Substitutions in a nanobody against a Colwellia STAS/SEC14 domain protein

The target, a STAS/SEC14 domain-containing protein from an unclassified Colwellia, was represented by this sequence: MKHQLSFATVNVLSDGIAEIIITEGIEVSMEMLDEFDAFLSQHLSDHFALLINKVHSYNYTFEAKMTMASHENLIAIAVIVYKEADKKIINDVMALRAIDDWNLKTFSALELGWQQGYDWLQTELDLLVI

The binder, a nanobody of 118 residues, started from this one: EVQLVESGGGLVQAGGSLRLSCAASGSTVEAIFRRWYRQAPGKQRELVASIHYSDIIIYVDSVKGRFTISRDNAENTLYLQMNSLKPEDTAVYYCWDLYLRNGLSEYWGQGTQVTVSS

Here is the predicted structure of the unmutated complex.
Amino acid sequence: MKHQLSFATVNVLSDGIAEIIITEGIEVSMEMLDEFDAFLSQHLSDHFALLINKVHSYNYTFEAKMTMASHENLIAIAVIVYKEADKKIINDVMALRAIDDWNLKTFSALELGWQQGYDWLQTELDLLVI
Amino acid sequence: EVQLVESGGGLVQAGGSLRLSCAASGSTVEAIFRRWYRQAPGKQRELVASIHYSDIIIYVDSVKGRFTISRDNAENTLYLQMNSLKPEDTAVYYCWDLYLRNGLSEYWGQGTQVTVSS
Repeated sequence: MKHQLSFATVNVLSDGIAEIIITEGIEVSMEMLDEFDAFLSQHLSDHFALLINKVHSYNYTFEAKMTMASHENLIAIAVIVYKEADKKIINDVMALRAIDDWNLKTFSALELGWQQGYDWLQTELDLLVI
Repeated sequence: EVQLVESGGGLVQAGGSLRLSCAASGSTVEAIFRRWYRQAPGKQRELVASIHYSDIIIYVDSVKGRFTISRDNAENTLYLQMNSLKPEDTAVYYCWDLYLRNGLSEYWGQGTQVTVSS
């Protein structure tokens, strides 16, 4: 199911998995994070995972960068990367947010990374049932 | 079951153009991805172009500006317009679909030969 937010396209892939594609050139604000959080609460299960399709370039305000991905029920994050430089950006953000101990993996968009990321997210969600 | 049938390959001189088609049958849902891959003799199969069902399009660098991927959802057909063809584009071209229904399912076409003479 495809849905358009003010700053992103969100695709609900299953009850617990959403794909987000942020619009080119956006600076993600706290208001936009609130919009996204409201969407997730309305459309996903209590425990969920995100597939971030990082095809576009975007930034976060400082407040948003320190607040993003803070949801307690967010189990795993798969980031689909298109450029090697994006891996470094992701690693830098992970270091900045190291105390949050994100369950995050990157996958190459130019290979079968989208499939691998989706399957990994599903596996992480399935482990909660046990 | 989904079946993919490619057409439009052939022999063309360098600088020429070809349009590949891939007709999909047997699907009741929209594919998450539809892609073109190619495999030259002695090489591994490589991605050429990809279209995501949110209309995000990607090309490998070697074909950017020369190739255009498109789709006709009413005809359930994927296209690859190939312009300014080079001998290095010689390969078997495959269409590939990814569906999500009760898990991920991928399907490959049989392939169509493209030969670019110098």

The site combined strand residues of the target (including K2, T9, N11, L13, E19 and I21), loop residues (including V55, Y82, A109 and L110) and a helix bearing W114, Q115 and Y118. The nanobody met it mainly through its three binding loops, with CDR1 at K2 and W114, CDR2 on the strands and loops, and CDR3 along the helix. Numbering runs sequentially along each chain and follows no antibody scheme.

Each trial altered the best design so far, called the template. All structures and outcomes were computed, not measured.

Trial 1 changed H to K at position 52, in CDR2, and the predicted outcome was a large decline in binding. The histidine had formed a hydrogen bond to target E19, whereas the lysine variant could not be placed reliably on the target. Lysine might seem a natural partner for glutamate, but the site may have needed the compact shape of the histidine ring. The template stayed as it was.

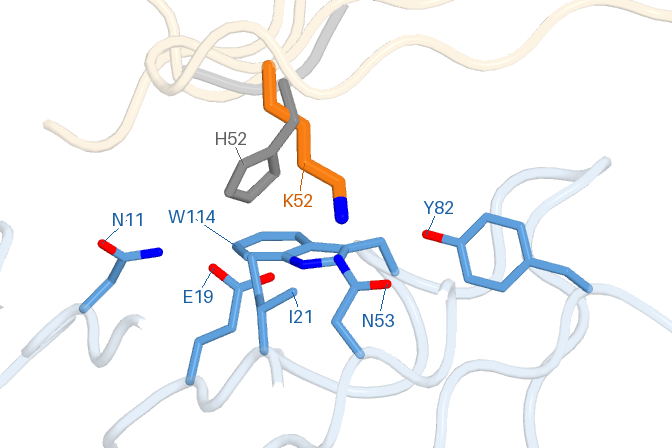
H to K at position 52, laid onto the template's pose near target E19, I21 and W114, with the old side chain gray, the new one orange and target residues blue. The close-ups each come from a single predicted structure, whose polar contacts are dashed; the text goes by what most predictions agree on, which may be fewer bonds.

In trial 2, the variant with V to I at position 29 (CDR1), Y to W at position 53 (CDR2) and S to E at position 105 (CDR3) was predicted to bind more strongly, and it became the template. The tyrosine had lain against target K2 and N11, with a backbone hydrogen bond to K2. The larger tryptophan covered those residues, extended over T9, E19 and I21, and hydrogen-bonded to E19. Elsewhere, binder I58 replaced binder L47 against target L110, and binder S54 lost its hydrogen bond to target N11. Positions 29 and 105 made no lasting contact before or after, so tryptophan was the likeliest source of the gain, though this trial alone could not show that.

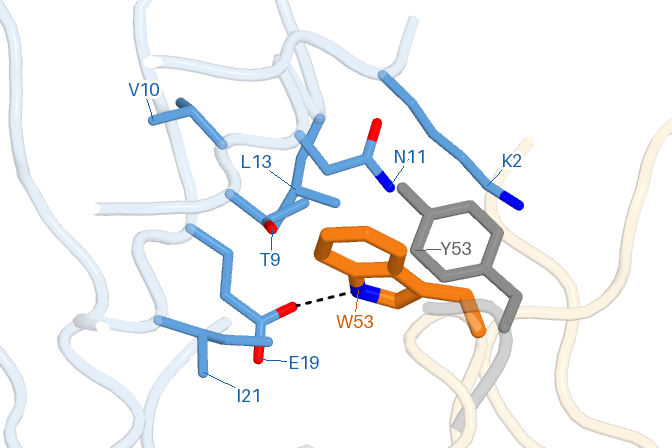
Y to W at position 53, with target K2, T9, N11, E19 and I21.

In trial 3, the substitution of L to Y at position 100, in CDR3, was predicted to compromise affinity severely and was dropped. The leucine had rested on target L13 and Y118, and the tyrosine kept both while also reaching S14. These contacts did not explain the loss, although the bigger ring may have fitted awkwardly.

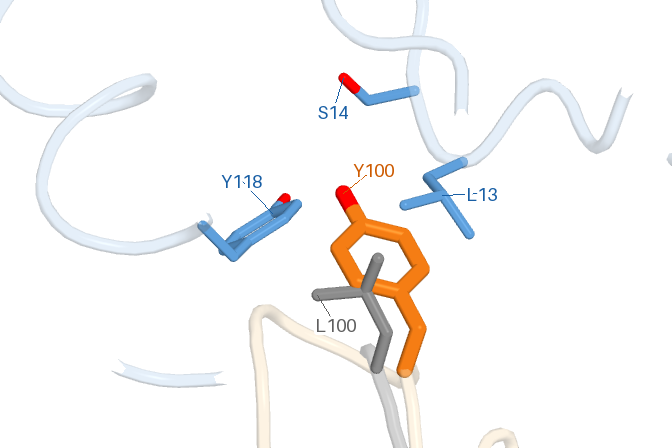
L to Y at position 100, with target L13, S14 and Y118.

Trial 4 tried L to S at position 100, with essentially no effect on affinity expected. Serine still touched target L13 and formed hydrogen bonds to its backbone and to Y118. Binder I32 also reached L13, while binder I56 and I58 lost some packing. The new polar contacts plausibly offset the lost hydrophobic ones, and the template kept its leucine.

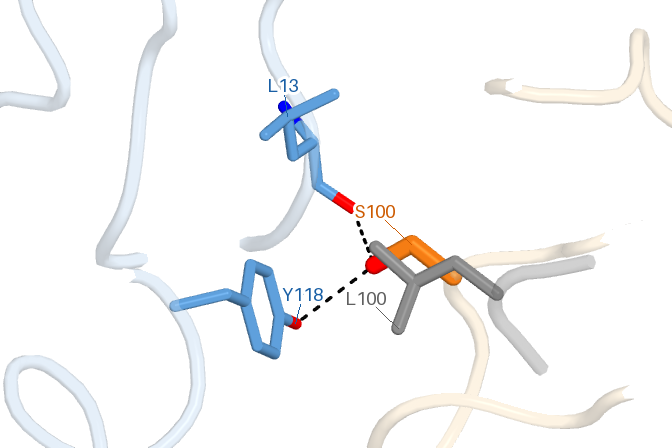
L to S at position 100, with target L13 and Y118.

In silico, trial 5's substitution of L to V at position 104, in CDR3, lowered the expected affinity sharply and was not kept. Leucine had spanned W114, Q115 and Y118 on the target helix, but the shorter valine missed W114. Binder W53 also lost target I21, and other contacts were rearranged, with some gains. Leucine and valine are both hydrophobic, so reach or shape probably made the difference.

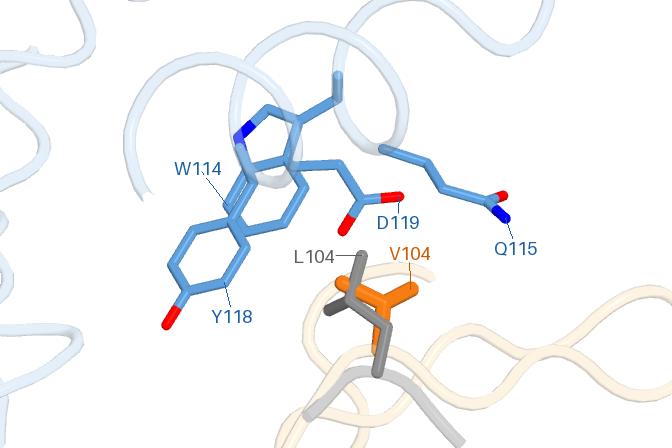
L to V at position 104, with target W114, Q115 and Y118.

Trial 6 combined F to R at position 33 (CDR1), I to L at position 58 (CDR2) and L to V at position 104, and its predicted affinity was far lower than the template's. Binder F33 had leaned on target W114, binder I58 on target Y82, A109 and L110, and binder L104 on the helix. No dependable bound arrangement emerged, and the variant was discarded. The valine had already fared badly alone, so any further cost of putting a charge beside W114 could not be separated out.

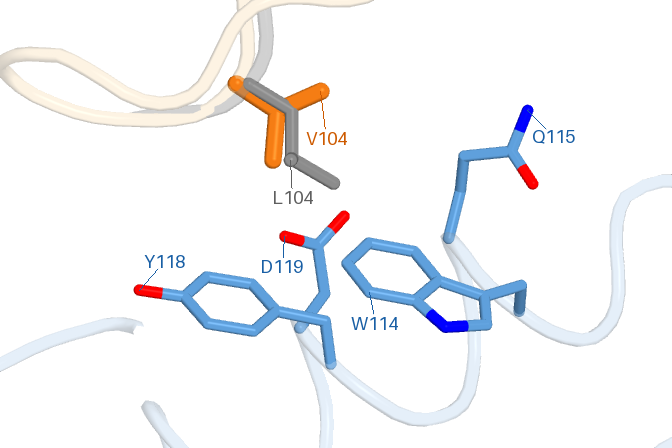
L to V at position 104, laid onto the template's pose beside target W114, Q115 and Y118.

Trial 7 changed H to N at position 52, W to H at position 53 and, in CDR3, W to L at position 96. The predicted outcome was a decline in binding, and the template stood. Binder N52 lacked the hydrogen bond to target E19 and only grazed I21. Binder H53 hydrogen-bonded to target K2 and N11 but gave up T9, E19 and I21. Position 96 just brushed target Q115 either way. The nanobody shifted, and its E106 gained a hydrogen bond to Q115. The lost hold on E19 was a plausible cause, but no single substitution could be blamed.

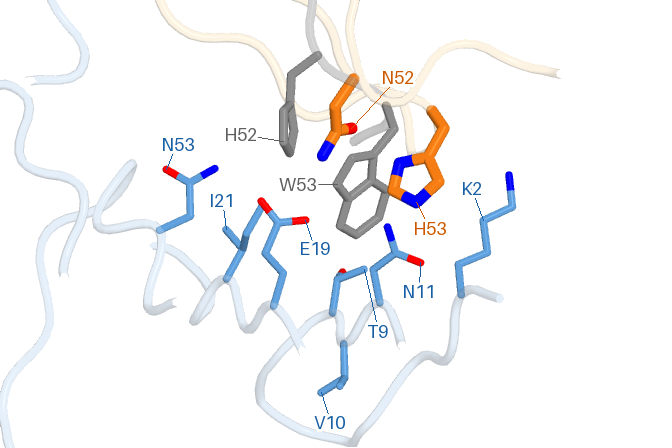
W to H at position 53 and H to N at position 52, with target K2, N11, E19 and I21.

In trial 8, the variant with S to A at position 54, in CDR2, was predicted to bind more strongly, and it became the template. Both residues only skimmed target I21, so the contacts offered no explanation. One possibility was that the serine hydroxyl, no longer bonded to target N11 since trial 2, suited this nonpolar neighbour less well than a plain methyl group.

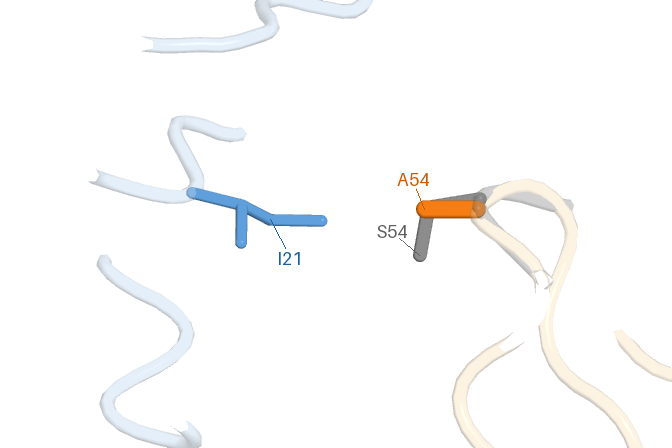
S to A at position 54, with target I21.

In trial 9, the substitution of L to S at position 98, in CDR3, was predicted to compromise affinity and was set aside. Leucine had sat against target W114 and Q115, whereas serine made no consistent contact. Binder L104, which had slipped from W114 in the new template, touched it again, apparently without making up for the lost nonpolar surface.

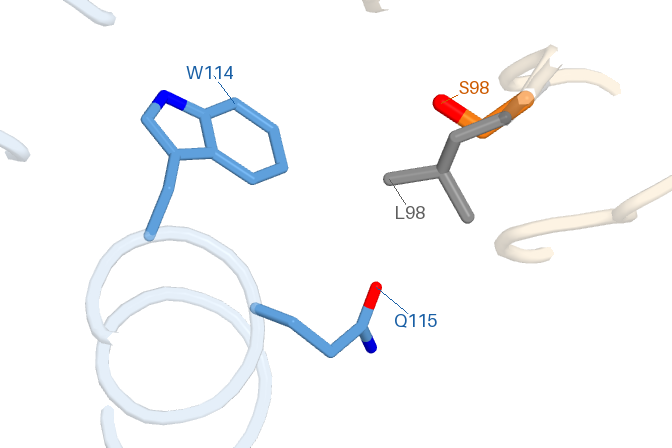
L to S at position 98, with target W114 and Q115.

Trial 10 tried I to L at position 32, in CDR1, and the expected effect on affinity was negligible. Both isomers packed against target W114, and binder L104 again picked up that residue. The position seemed indifferent to where the side chain branched, and isoleucine stayed.

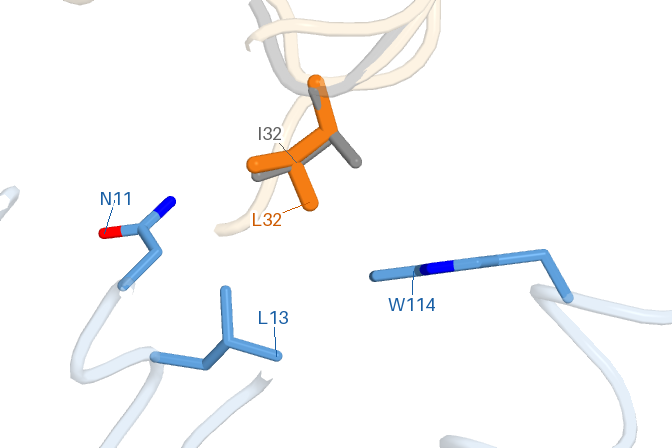
I to L at position 32, with target N11, L13 and W114.

In silico, trial 11's substitution of A to L at position 54 lowered the expected affinity greatly, so alanine was retained. Where alanine had scarcely met target I21, leucine pressed against K2, T9 and I21. Its neighbour, binder W53, lost T9 along with its packing and hydrogen bond to E19. The leucine seemed to have gained its contacts by crowding out more valuable ones.

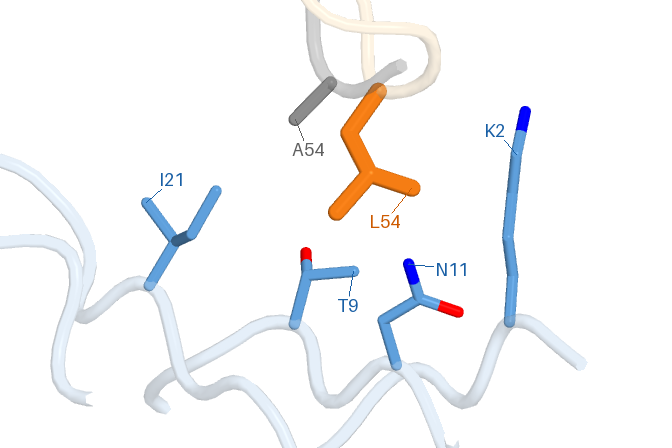
A to L at position 54, with target K2, T9, N11 and I21.

Trial 12 restored a starting residue with W to Y at position 53, and predicted affinity was far lower than for the template, which kept tryptophan. Tyrosine contacted target K2, N11 and E19 and hydrogen-bonded to N11 and E19, but it missed T9 and I21. The salt bridge from binder E30 to target K2 also disappeared. This isolated reversal supported tryptophan's role in trial 2 and suggested that hydrogen bonds could not replace its broad ring.

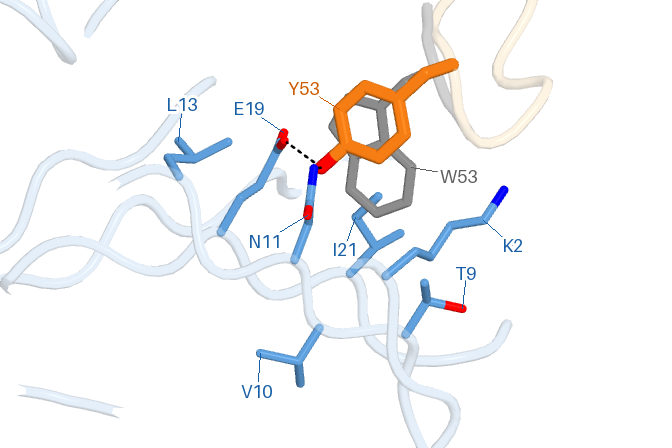
W to Y at position 53, with target K2, T9, N11, E19 and I21.

Trial 13 changed I to N at position 56, in CDR2, and the predicted outcome was a steep decline in binding. Isoleucine had nestled among target I21, V55 and Y82, while the asparagine variant found no convincing placement and was dropped. An amide is costly to bury without hydrogen-bond partners, which probably made it a poor match for this hydrophobic patch.

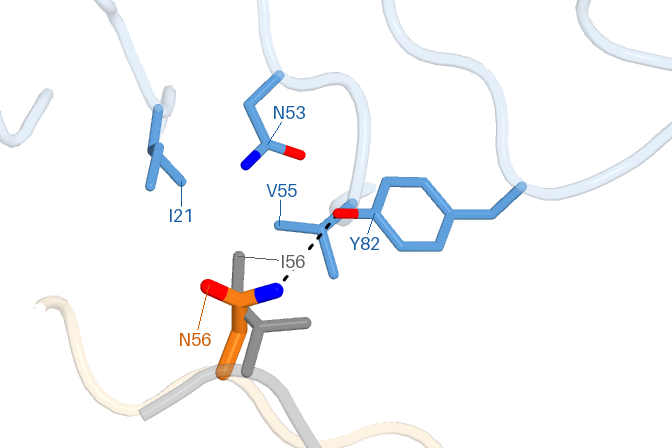
I to N at position 56, laid onto the template's pose near target I21, V55 and Y82.

In trial 14, the variant with I to L at position 58 was expected to bind about as strongly as the template, and it was not adopted. Leucine kept the isoleucine's contacts with target Y82 and A109 but lost L110. That contact appeared dispensable when a similar hydrophobic side chain covered the rest.

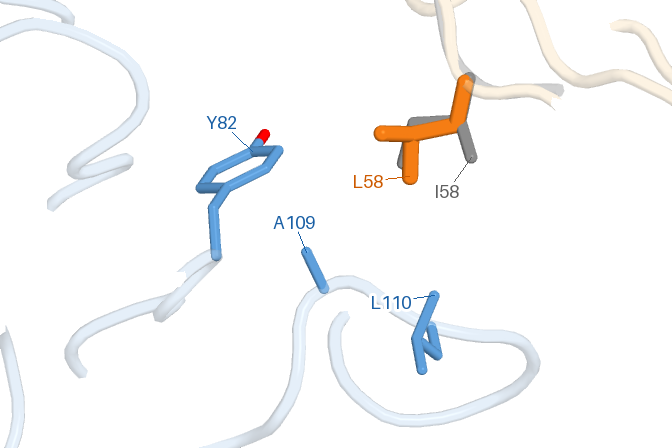
I to L at position 58, with target Y82, A109 and L110.

In trial 15, the substitution of L to A at position 98 was predicted to reduce affinity, and leucine remained. Like serine, alanine lost the contacts with target W114 and Q115. Since a small polar residue and a small nonpolar one both fell short, the missing bulk was the likely common cause.

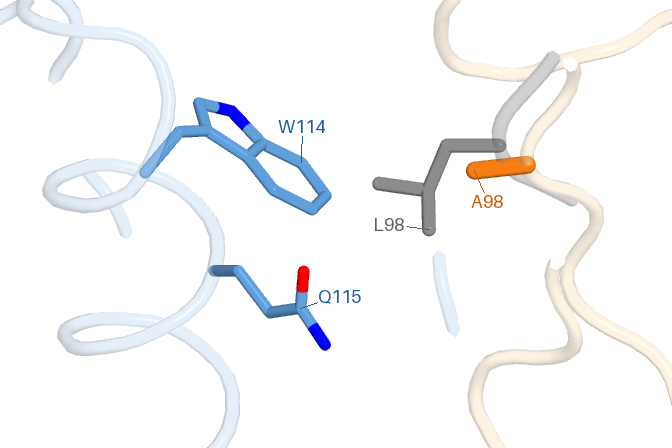
L to A at position 98, with target W114 and Q115.

Trial 16 tried W to H at position 53 alone, and the expected effect on affinity was strongly detrimental. As in trial 7, histidine held target K2 and N11 but left T9, E19 and I21, and packing shifted around binder I56, I58 and L104. A smaller ring again seemed unable to cover the strands, and tryptophan stayed. The contacts did not reveal why the combination in trial 7 had suffered less.

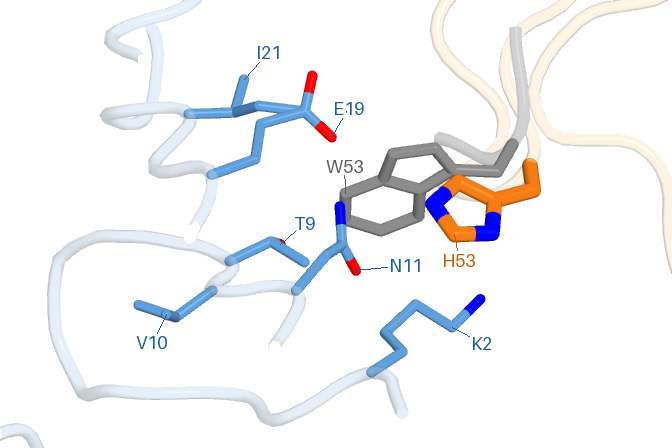
W to H at position 53, with target K2, T9, N11, E19 and I21.

In silico, trial 17's substitution of R to D at position 35, in CDR1, lowered the expected affinity steeply and was rejected. Arginine had made only glancing contact with target E111 and Q115, and aspartate made no stable contact. So small a change in contacts hardly explained the result. Charges act at a distance, however, and an attraction to E111 may have turned into repulsion.

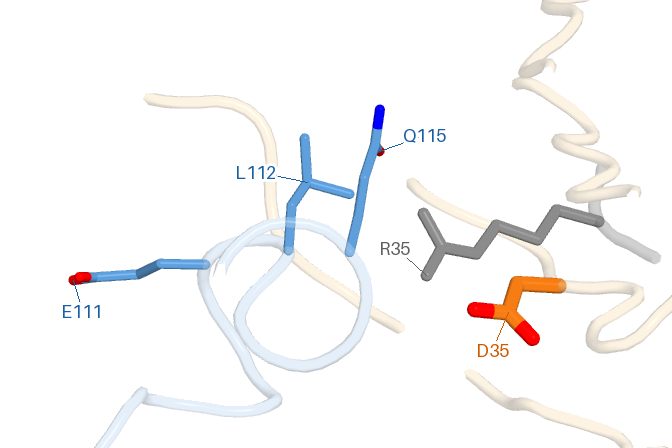
R to D at position 35, with target E111, L112 and Q115.

Trial 18 combined W to E at position 53, L to V at position 98 and L to I at position 104, and its predicted affinity was far lower than the template's. The tryptophan had covered the target strands and the leucines had lined the helix, but the variant could not be positioned with confidence and was discarded. Glutamate may have repelled target E19, and the beta-branched replacements may have fitted the helix poorly, though their shares were unknown.

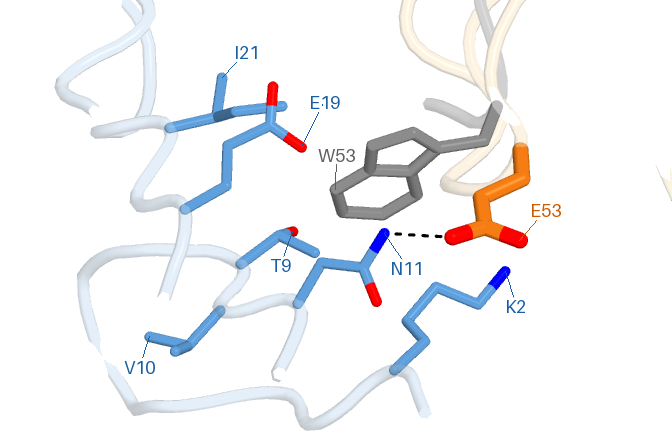
W to E at position 53, with target K2, T9, N11, E19 and I21.

The best design carried V to I at position 29, Y to W at position 53 and S to E at position 105 from trial 2, plus S to A at position 54 from trial 8. It was predicted to bind far better than the starting nanobody, and its interface was modelled with confidence, although binder R71 lay close to the similarly charged target K2.

Its sequence was: EVQLVESGGGLVQAGGSLRLSCAASGSTIEAIFRRWYRQAPGKQRELVASIHWADIIIYVDSVKGRFTISRDNAENTLYLQMNSLKPEDTAVYYCWDLYLRNGLEEYWGQGTQVTVSS

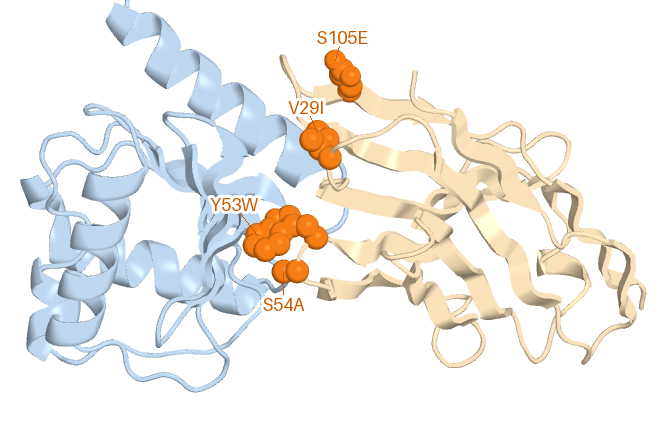
The final complex, with the target pale blue, the binder pale orange and the side chains that differ from the start shown as orange spheres.

Against the target strands, the predictions favored a broad tryptophan at binder position 53, flanked by a histidine at 52 that hydrogen-bonded to target E19 and a small alanine at 54. They favored hydrophobic residues further along CDR2, with isoleucine at 56 against target I21, V55 and Y82, and either isoleucine or leucine at 58. On the target helix they preferred leucines at binder positions 98 and 104, and accepted isoleucine or leucine at 32 and leucine or serine at 100. The best design also kept its R35 near target E111, its F33 on target W114 and its E30 paired with target K2, though the last two were never changed alone.

The predictions argued against lysine at binder position 52, smaller rings at 53, a bulky residue at 54, a polar one at 56, shorter side chains at 98 or 104, tyrosine at 100 and a reversed charge at 35.